# Substitutions in a nanobody against a Leptospira toxin component

The starting design is a nanobody that sits on a putative toxin-antitoxin system toxin from Leptospira alstonii. All structures and binding changes here are predictions, not measurements.

Target: MIKKLIIEHKFTVTKSAQKTALNHFGFTEKEILNEIIGLQTSDFYKSMTSHHDHKLWQDVYKKEIVNLKTYIKIQIFNQNTVIISFKGNENL

Starting design: QVQLQESGGGSVQAGGSLRLSCVASGSSISILDTDWYRQAPGKQRELVAGIDSDGNIAYGDFVKGRFTISRDNAKNTVYLQMDSLKPEDTAVYYCAAIDGSGYSYYSEYWGHGTQVTVSS

Computed backbone of the complex, before any changes:
């Protein structure tokens, strides 16, 4: 579903996610979306829901990108996708 | 540095209840994504429950409504209420947190764990 929404241009990347992707990886929106399209079930960490009957949920992924463990949070609502977080780990 | 300290573990009979506490220091839990994990001997660590800074909640599939995660920002504490405990719930329970606030790299922190033992 996420890959289909990106292909159909039903997505946004928050300013926070754009900044961290650029600062941590040198990534623009294009690279962010390529990584999201490439997410696999083995990268999945958890799904989180808002309280009550709202259709708002968030999927969290952890994936290694350019030798950094990366935390990716994606909100899904009414077949729209928002990349909320795209951050590298402070590992050294 | 963020430090996490678990408490509230112990021994109970099947059907009993326990409440675990995870107290944070060095940062506010209001900005942390906080998870409870458990690990039984010979098994891999598994997610029990999580609560993020916005109050969104996740539960592991095995929980099936028996456990409830909550937090108290004033006490800087995340709780795990465990009801209807089964012997299969016997494990060391760990608190973990991800600090990903602002534009910084994220950091991952772990407590030392607290033992929960459920006897039949």
């Amino acid at each position: 579903m996420i890959k289909k929404l990106i292909i159909e241009h039903k997505f946004t990347v928050t300013k926070s996610a754009q900044k961290t992707a650029l600062n941590h990886f040198g990534f623009t929106e294009k690279e962010i979306l390529n990584e999201i399209i490439g997410l696999q079930t083995s990268d999945f960490y958890k799904s989180m829901t808002s309280h009550h009957d709202h259709k708002l949920w968030q999927d969290v992924y952890k994936k290694e990108i350019v030798n950094l463990k990366t935390y990716i949070k994606i909100q899904i609502f009414n077949q729209n996708t928002v990349i909320i977080s795209f951050k590298g780990n402070e590992n050294l | 540095q963020v430090q996490l300290q678990e408490s509230g573990g112990g021994s109970v009979q099947a059907g009993g209840s326990l409440r675990l506490s995870c107290v944070a220091s060095g940062s506010s839990i209001s900005i942390l994504d906080t998870d409870w994990y458990r690990q039984a001997p010979g098994k891999q660590r598994e997610l029990v429950a999580g609560i993020d800074s916005d109050g969104n909640i996740a539960y592991g599939d095995f929980v099936k409504g028996r456990f409830t995660i909550s937090r108290d920002n004033a006490k800087n504490t995340v709780y795990l209420q465990m009801d209807s405990l089964k012997p299969e719930d016997t494990a060391v329970y760990y608190c973990a947190a991800i600090d990903g606030s602002g534009y910084s790299y994220y950091s991952e922190y772990w407590g030392h764990g607290t033992q929960v033992t459920v006897s039949s």

Numbering is sequential along each chain, without an antibody scheme. The binder's CDR3 runs along target residues 87–90, while CDR2 lies against target Met48 and Thr49. Binder Asp33 and Asp35 form salt bridges with target Lys73 and Lys46, respectively. Each design modifies the current lead, initially this one.

## Y103N, S104G and Y105L

Problem: What happens when three neighbouring CDR3 side chains shrink?

Solution: Predicted binding is reduced, and no reliable pose emerges. Binder Tyr103 normally rests on target Ser16, Lys19 and Thr20, and Tyr105 on target His24 and residues 88–90, while Ser104 only grazes the surface. Lost packing may matter, but no single substitution can be blamed.

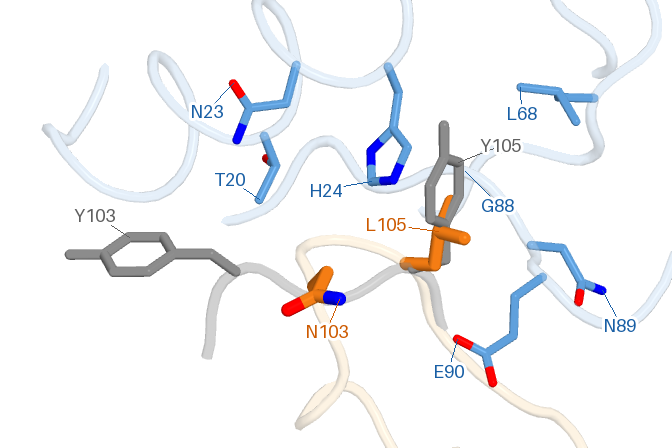
Y103N and Y105L near target Thr20, His24 and Asn89, with old side chains gray, new ones orange and target residues blue. In every panel, a dashed line is a polar contact in that particular model; a bond that most other predictions lack is treated as absent in the text.

## Y106N

Problem: Can a small amide replace this CDR3 ring?

Solution: The design falls far behind in the prediction, with no dependable pose. Binder Tyr106 packs against target Thr70, Tyr71 and residues 87–89, and its backbone pairs with target Gly88 and Glu90. The ring probably steadies that pairing here.

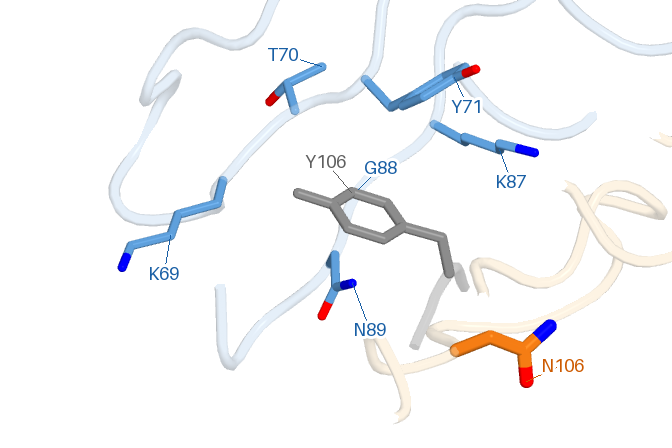
Y106N beside target Tyr71, Lys87 and Asn89.

## I57Y, Y103D and Y106N

Problem: How does Asn106 fare alongside a CDR2 ring and a CDR3 acid?

Solution: Predicted binding is essentially unchanged, so the current lead stays. Binder Asn106 keeps the backbone pairing but loses target Thr70 and Tyr71. Binder Asp103 trades some packing for a salt bridge to target Lys19, and Tyr57 reaches target His51. These additions may compensate.

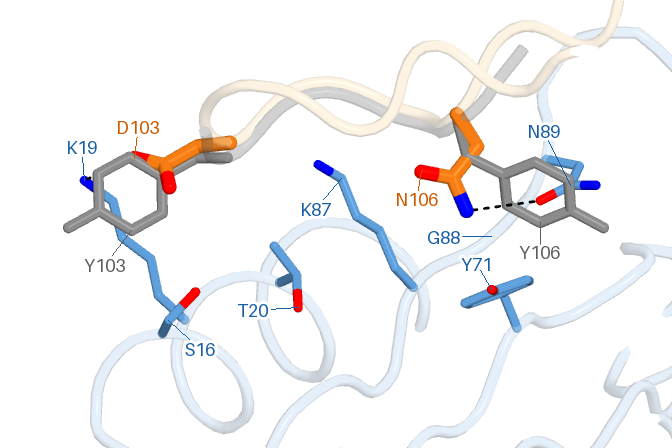
Y103D and Y106N with target Lys19, Lys87 and Asn89.

## I57Y

Problem: What does the CDR2 tyrosine do alone?

Solution: The design scores level with the current lead. Like isoleucine, binder Tyr57 bonds to target Thr49 backbone to backbone, and it adds packing on Thr49 and His51. Lost contacts elsewhere, including binder Ala58 against target Lys46, may offset this.

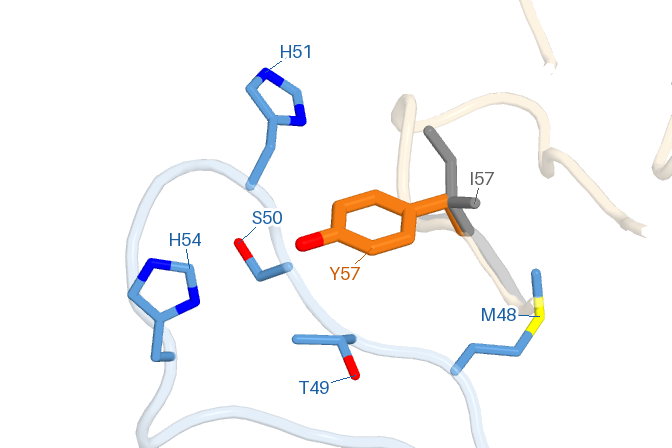
I57Y beside target Thr49 and His51.

## D52L, G100E and Y103L

Problem: What follows from two leucines and an acid shifted from CDR2 to CDR3?

Solution: The modelled interface holds steady. Binder Leu52 gives up aspartate's salt bridge to target Lys73, while Glu100 bridges to both Lys73 and Lys87, plausibly compensating. Binder Leu103 covers the same helical residues as tyrosine.

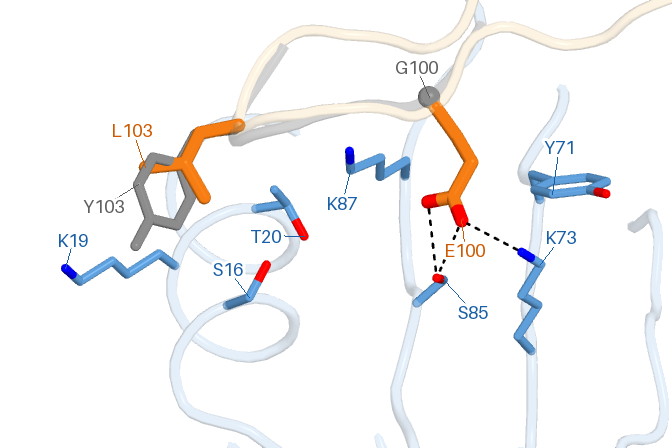
G100E and Y103L near target Lys19, Lys73 and Lys87.

## D52N, N56Y and G100R

Problem: How do less negative charge and more bulk combine?

Solution: Predicted binding hardly moves. Binder Tyr56 extends asparagine's packing to target Ser50, Leu56, Trp57 and Gln58. However, binder Asn52 loses the salt bridge to target Lys73, and Arg100 brings positive charge near that lysine. The effects may cancel.

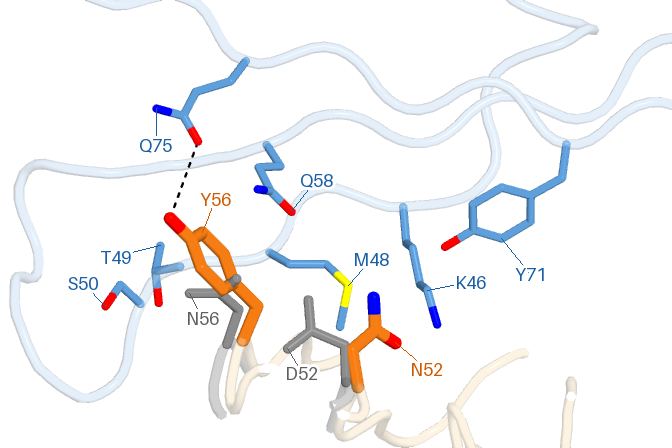
D52N and N56Y near target Met48, Thr49 and Gln58.

## N56L

Problem: Does a hydrophobic side chain suit this CDR2 position?

Solution: The design comes out about even in the prediction and is not kept. Binder Leu56 exchanges a hydrogen bond to target Gln58 for packing on Gln58 and Ser50, apparently a fair trade.

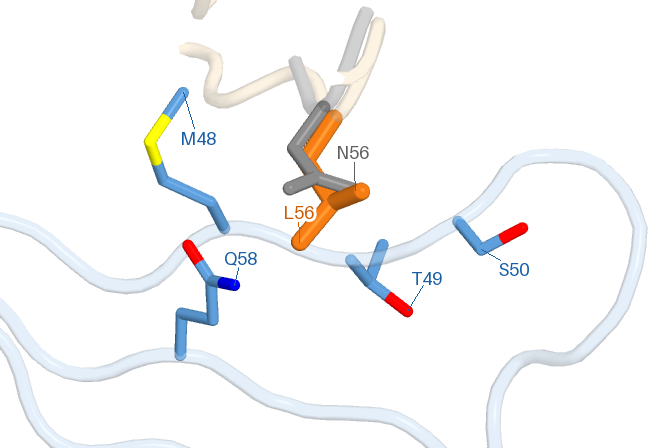
N56L beside target Met48, Ser50 and Gln58.

## I57Y, G100V and E108T

Problem: What if Tyr57 comes with valine and threonine in CDR3?

Solution: Predicted binding is improved, and this becomes the current lead. Binder Val100 adds packing on target Tyr71, while the backbones of Ser101 and Ser104 gain bonds to target Lys87. Binder Thr108 loses glutamate's salt bridge to target Lys62. Tyr57 again touches target His51 but was neutral alone, suggesting that the CDR3 substitutions contribute.

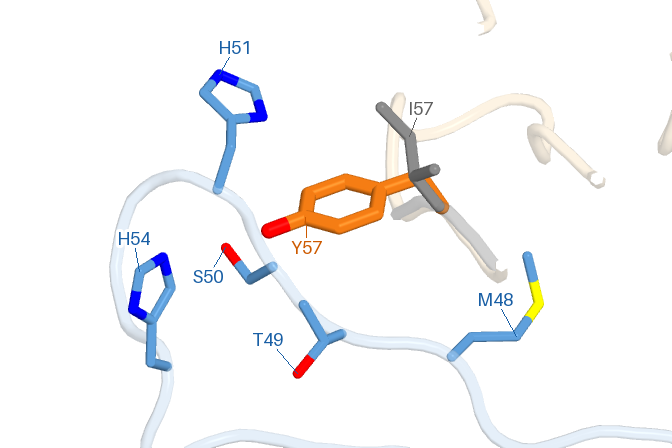
I57Y against target Thr49, Ser50 and His51.

## Y106N

Problem: How does the new lead respond to Asn106?

Solution: The modelled interface deteriorates sharply, leaving no trustworthy pose. Binder Tyr106 here spans target residues 69–71 and 87–89, a reach that asparagine probably cannot match.

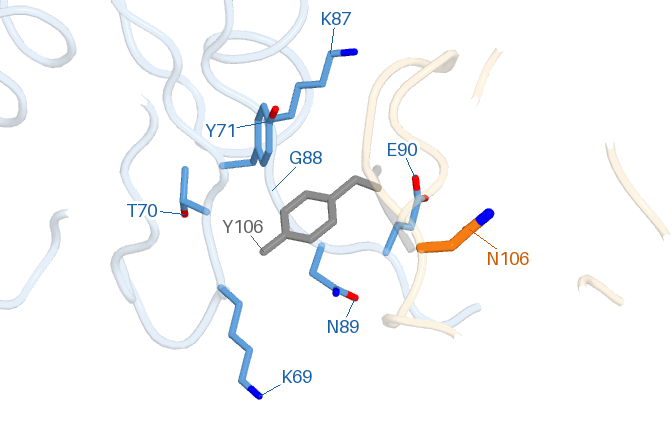
Y106N near target Lys69, Tyr71 and Asn89.

## I98L, Y103L and Y105L

Problem: Can leucine serve at three CDR3 positions?

Solution: Predicted binding is about the same, and the current lead stands. Binder Leu98 still meets target Tyr71, Leu105 keeps its predecessor's contacts, and Leu103 loses only target Ser16. Hydrophobic cover seems sufficient here without rings.

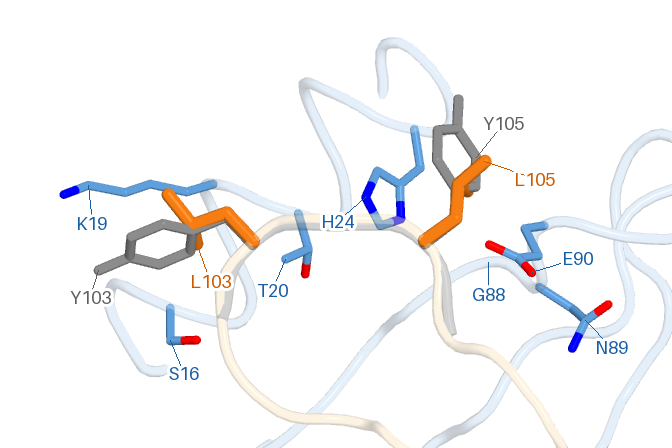
Y103L and Y105L near target Thr20, His24 and Glu90.

## D52N, N56L and Y106N

Problem: What results when Asn106 accompanies two CDR2 substitutions?

Solution: The design is predicted to bind more tightly and becomes the current lead. Binder Asn106 gives up target residues 69–71 but retains the backbone pairing and hydrogen-bonds to target Lys87 and Asn89. Binder Leu56 adds packing on target Trp57 and Gln58, and Asn52 swaps its salt bridge for a bond to Gln58. Asn106 was damaging alone and Leu56 neutral in the starting design, so the gain appears to depend on context.

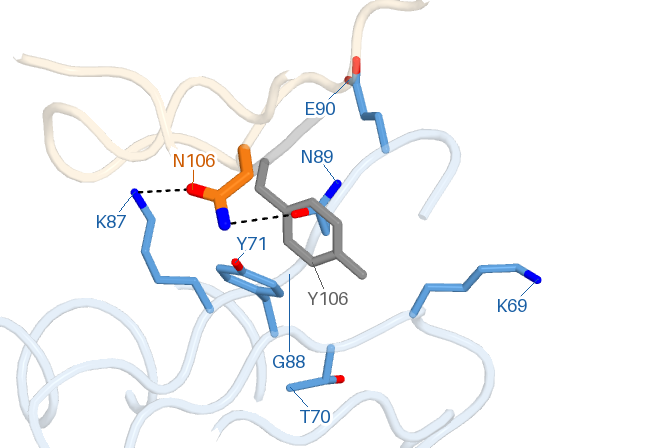
Y106N alongside target Lys87, Asn89 and Glu90.

## I31D

Problem: What does an acid do at this CDR1 position?

Solution: The design scores above the current lead and replaces it. Neither side chain touches the target consistently, though nearby binder Asp33 gains packing on target Tyr71. Direct contacts do not explain the result.

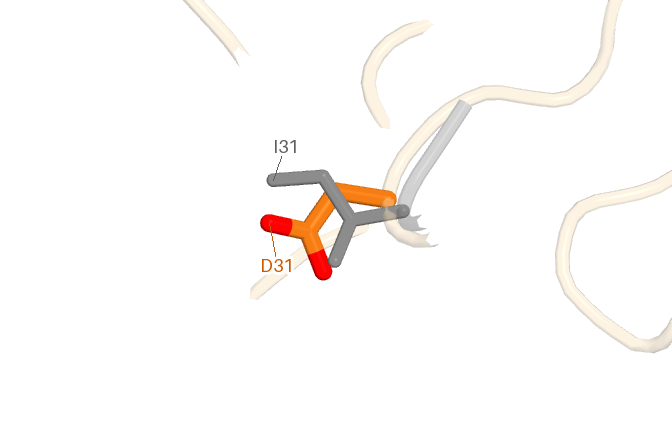
I31D, with no target residue close enough to draw.

## G102W

Problem: Is there room for tryptophan in this part of CDR3?

Solution: Predicted binding is greatly reduced. Binder Gly102 bonds to target Lys87 through its backbone, whereas tryptophan merely brushes Lys87 and Ser16. Binder Val100 also loses its bond to Lys87, suggesting that the substitution distorts the loop.

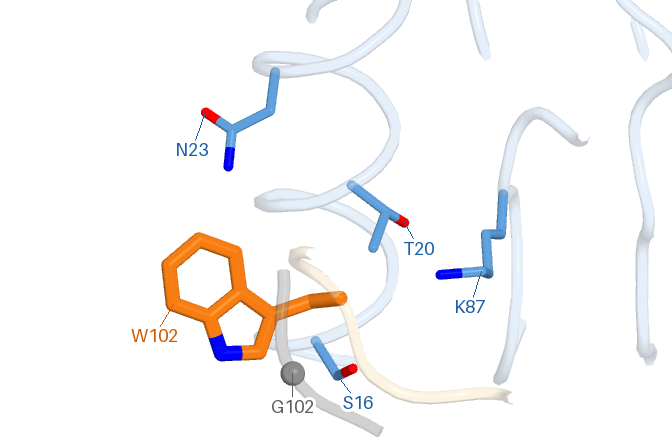
G102W near target Ser16 and Lys87, with the old binder laid onto the new pose.

## D33F, G102E and Y105T

Problem: How do a CDR1 ring and two polar CDR3 residues fare?

Solution: The design scores far below the current lead, without a credible pose. Phenylalanine cannot make binder Asp33's polar bonds to target Tyr71 and Lys73. Glutamate may strain the loop at 102, and threonine offers less cover for target His24 and Leu68. Any of these could contribute.

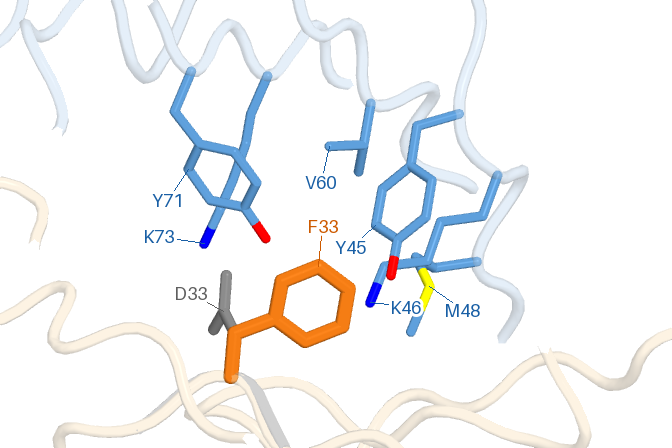
D33F near target Tyr71 and Lys73, laid onto the earlier design's pose.

## D33E

Problem: Does lengthening this acid by one carbon matter?

Solution: The design is predicted to bind much more weakly. Binder Glu33 keeps the hydrogen bond to target Tyr71 and the salt bridge to Lys73, but packing on Tyr71 disappears, as does binder Leu56's contact with target Trp57. Length seems to matter beyond charge.

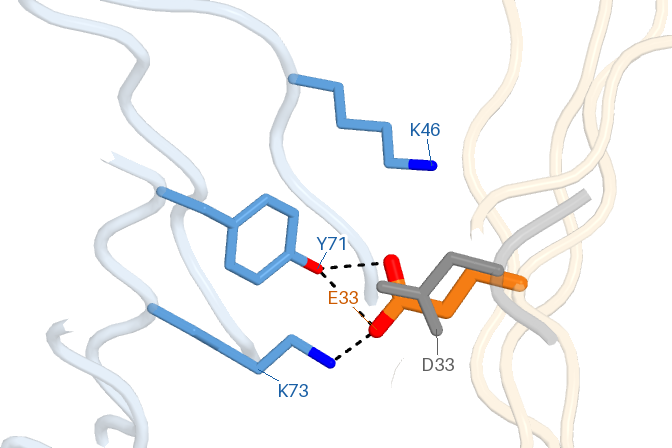
D33E beside target Tyr71 and Lys73.

## D33Q, S53N and Y103V

Problem: What comes of two amides and a valine across the three loops?

Solution: The modelled interface deteriorates greatly, and the pose is uncertain. Binder Gln33 is longer than aspartate and uncharged, Asn53 replaces a serine that skims target Lys73, and Val103 offers the target helix less surface. Position 33 is a plausible cause, though it is not isolated here.

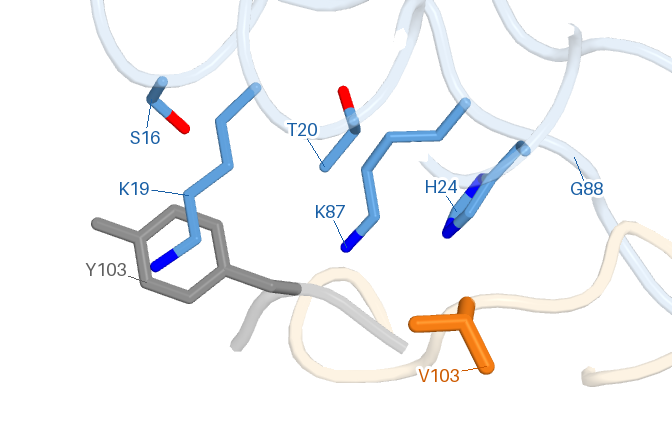
Y103V near target Ser16, Lys19 and Thr20, laid onto the earlier design's pose.

## What this target wants

The best design carries I31D, D52N, N56L, I57Y, G100V, Y106N and E108T. It comes out far ahead of the start in the prediction, with a moderately confident interface.

Final design: QVQLQESGGGSVQAGGSLRLSCVASGSSISDLDTDWYRQAPGKQRELVAGINSDGLYAYGDFVKGRFTISRDNAKNTVYLQMDSLKPEDTAVYYCAAIDVSGYSYNSTYWGHGTQVTVSS

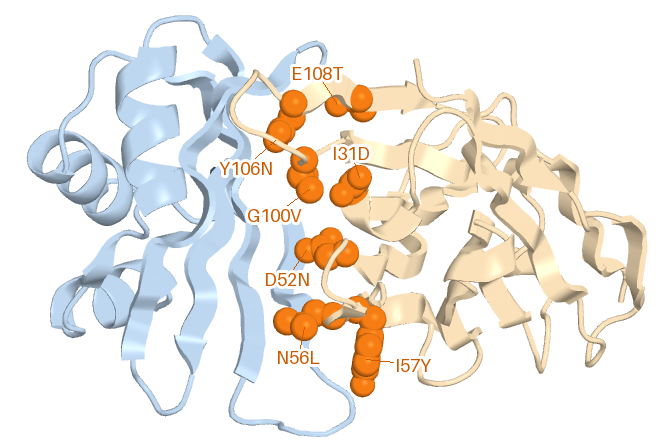
The final complex, with the target pale blue, the binder pale orange and substituted side chains as orange spheres.

The predictions favor a short acid at binder position 33, facing target Tyr71 and Lys73, and a CDR3 backbone that bonds to target Lys87, Gly88 and Glu90, with glycine at 102. Binder Asp35 and Tyr37 meet target Tyr45 and Lys46, but are never varied.

Hydrophobic side chains suit binder positions 98, 103 and 105, where leucine is tolerated. In combination, so do Leu56 and Tyr57 along target residues 48–51 and Val100 against target Tyr71. Binder Asp31 is favored despite making no steady contact. Avoid a longer residue at 33, bulk at 102, and replacing Tyr106 with asparagine without supporting substitutions.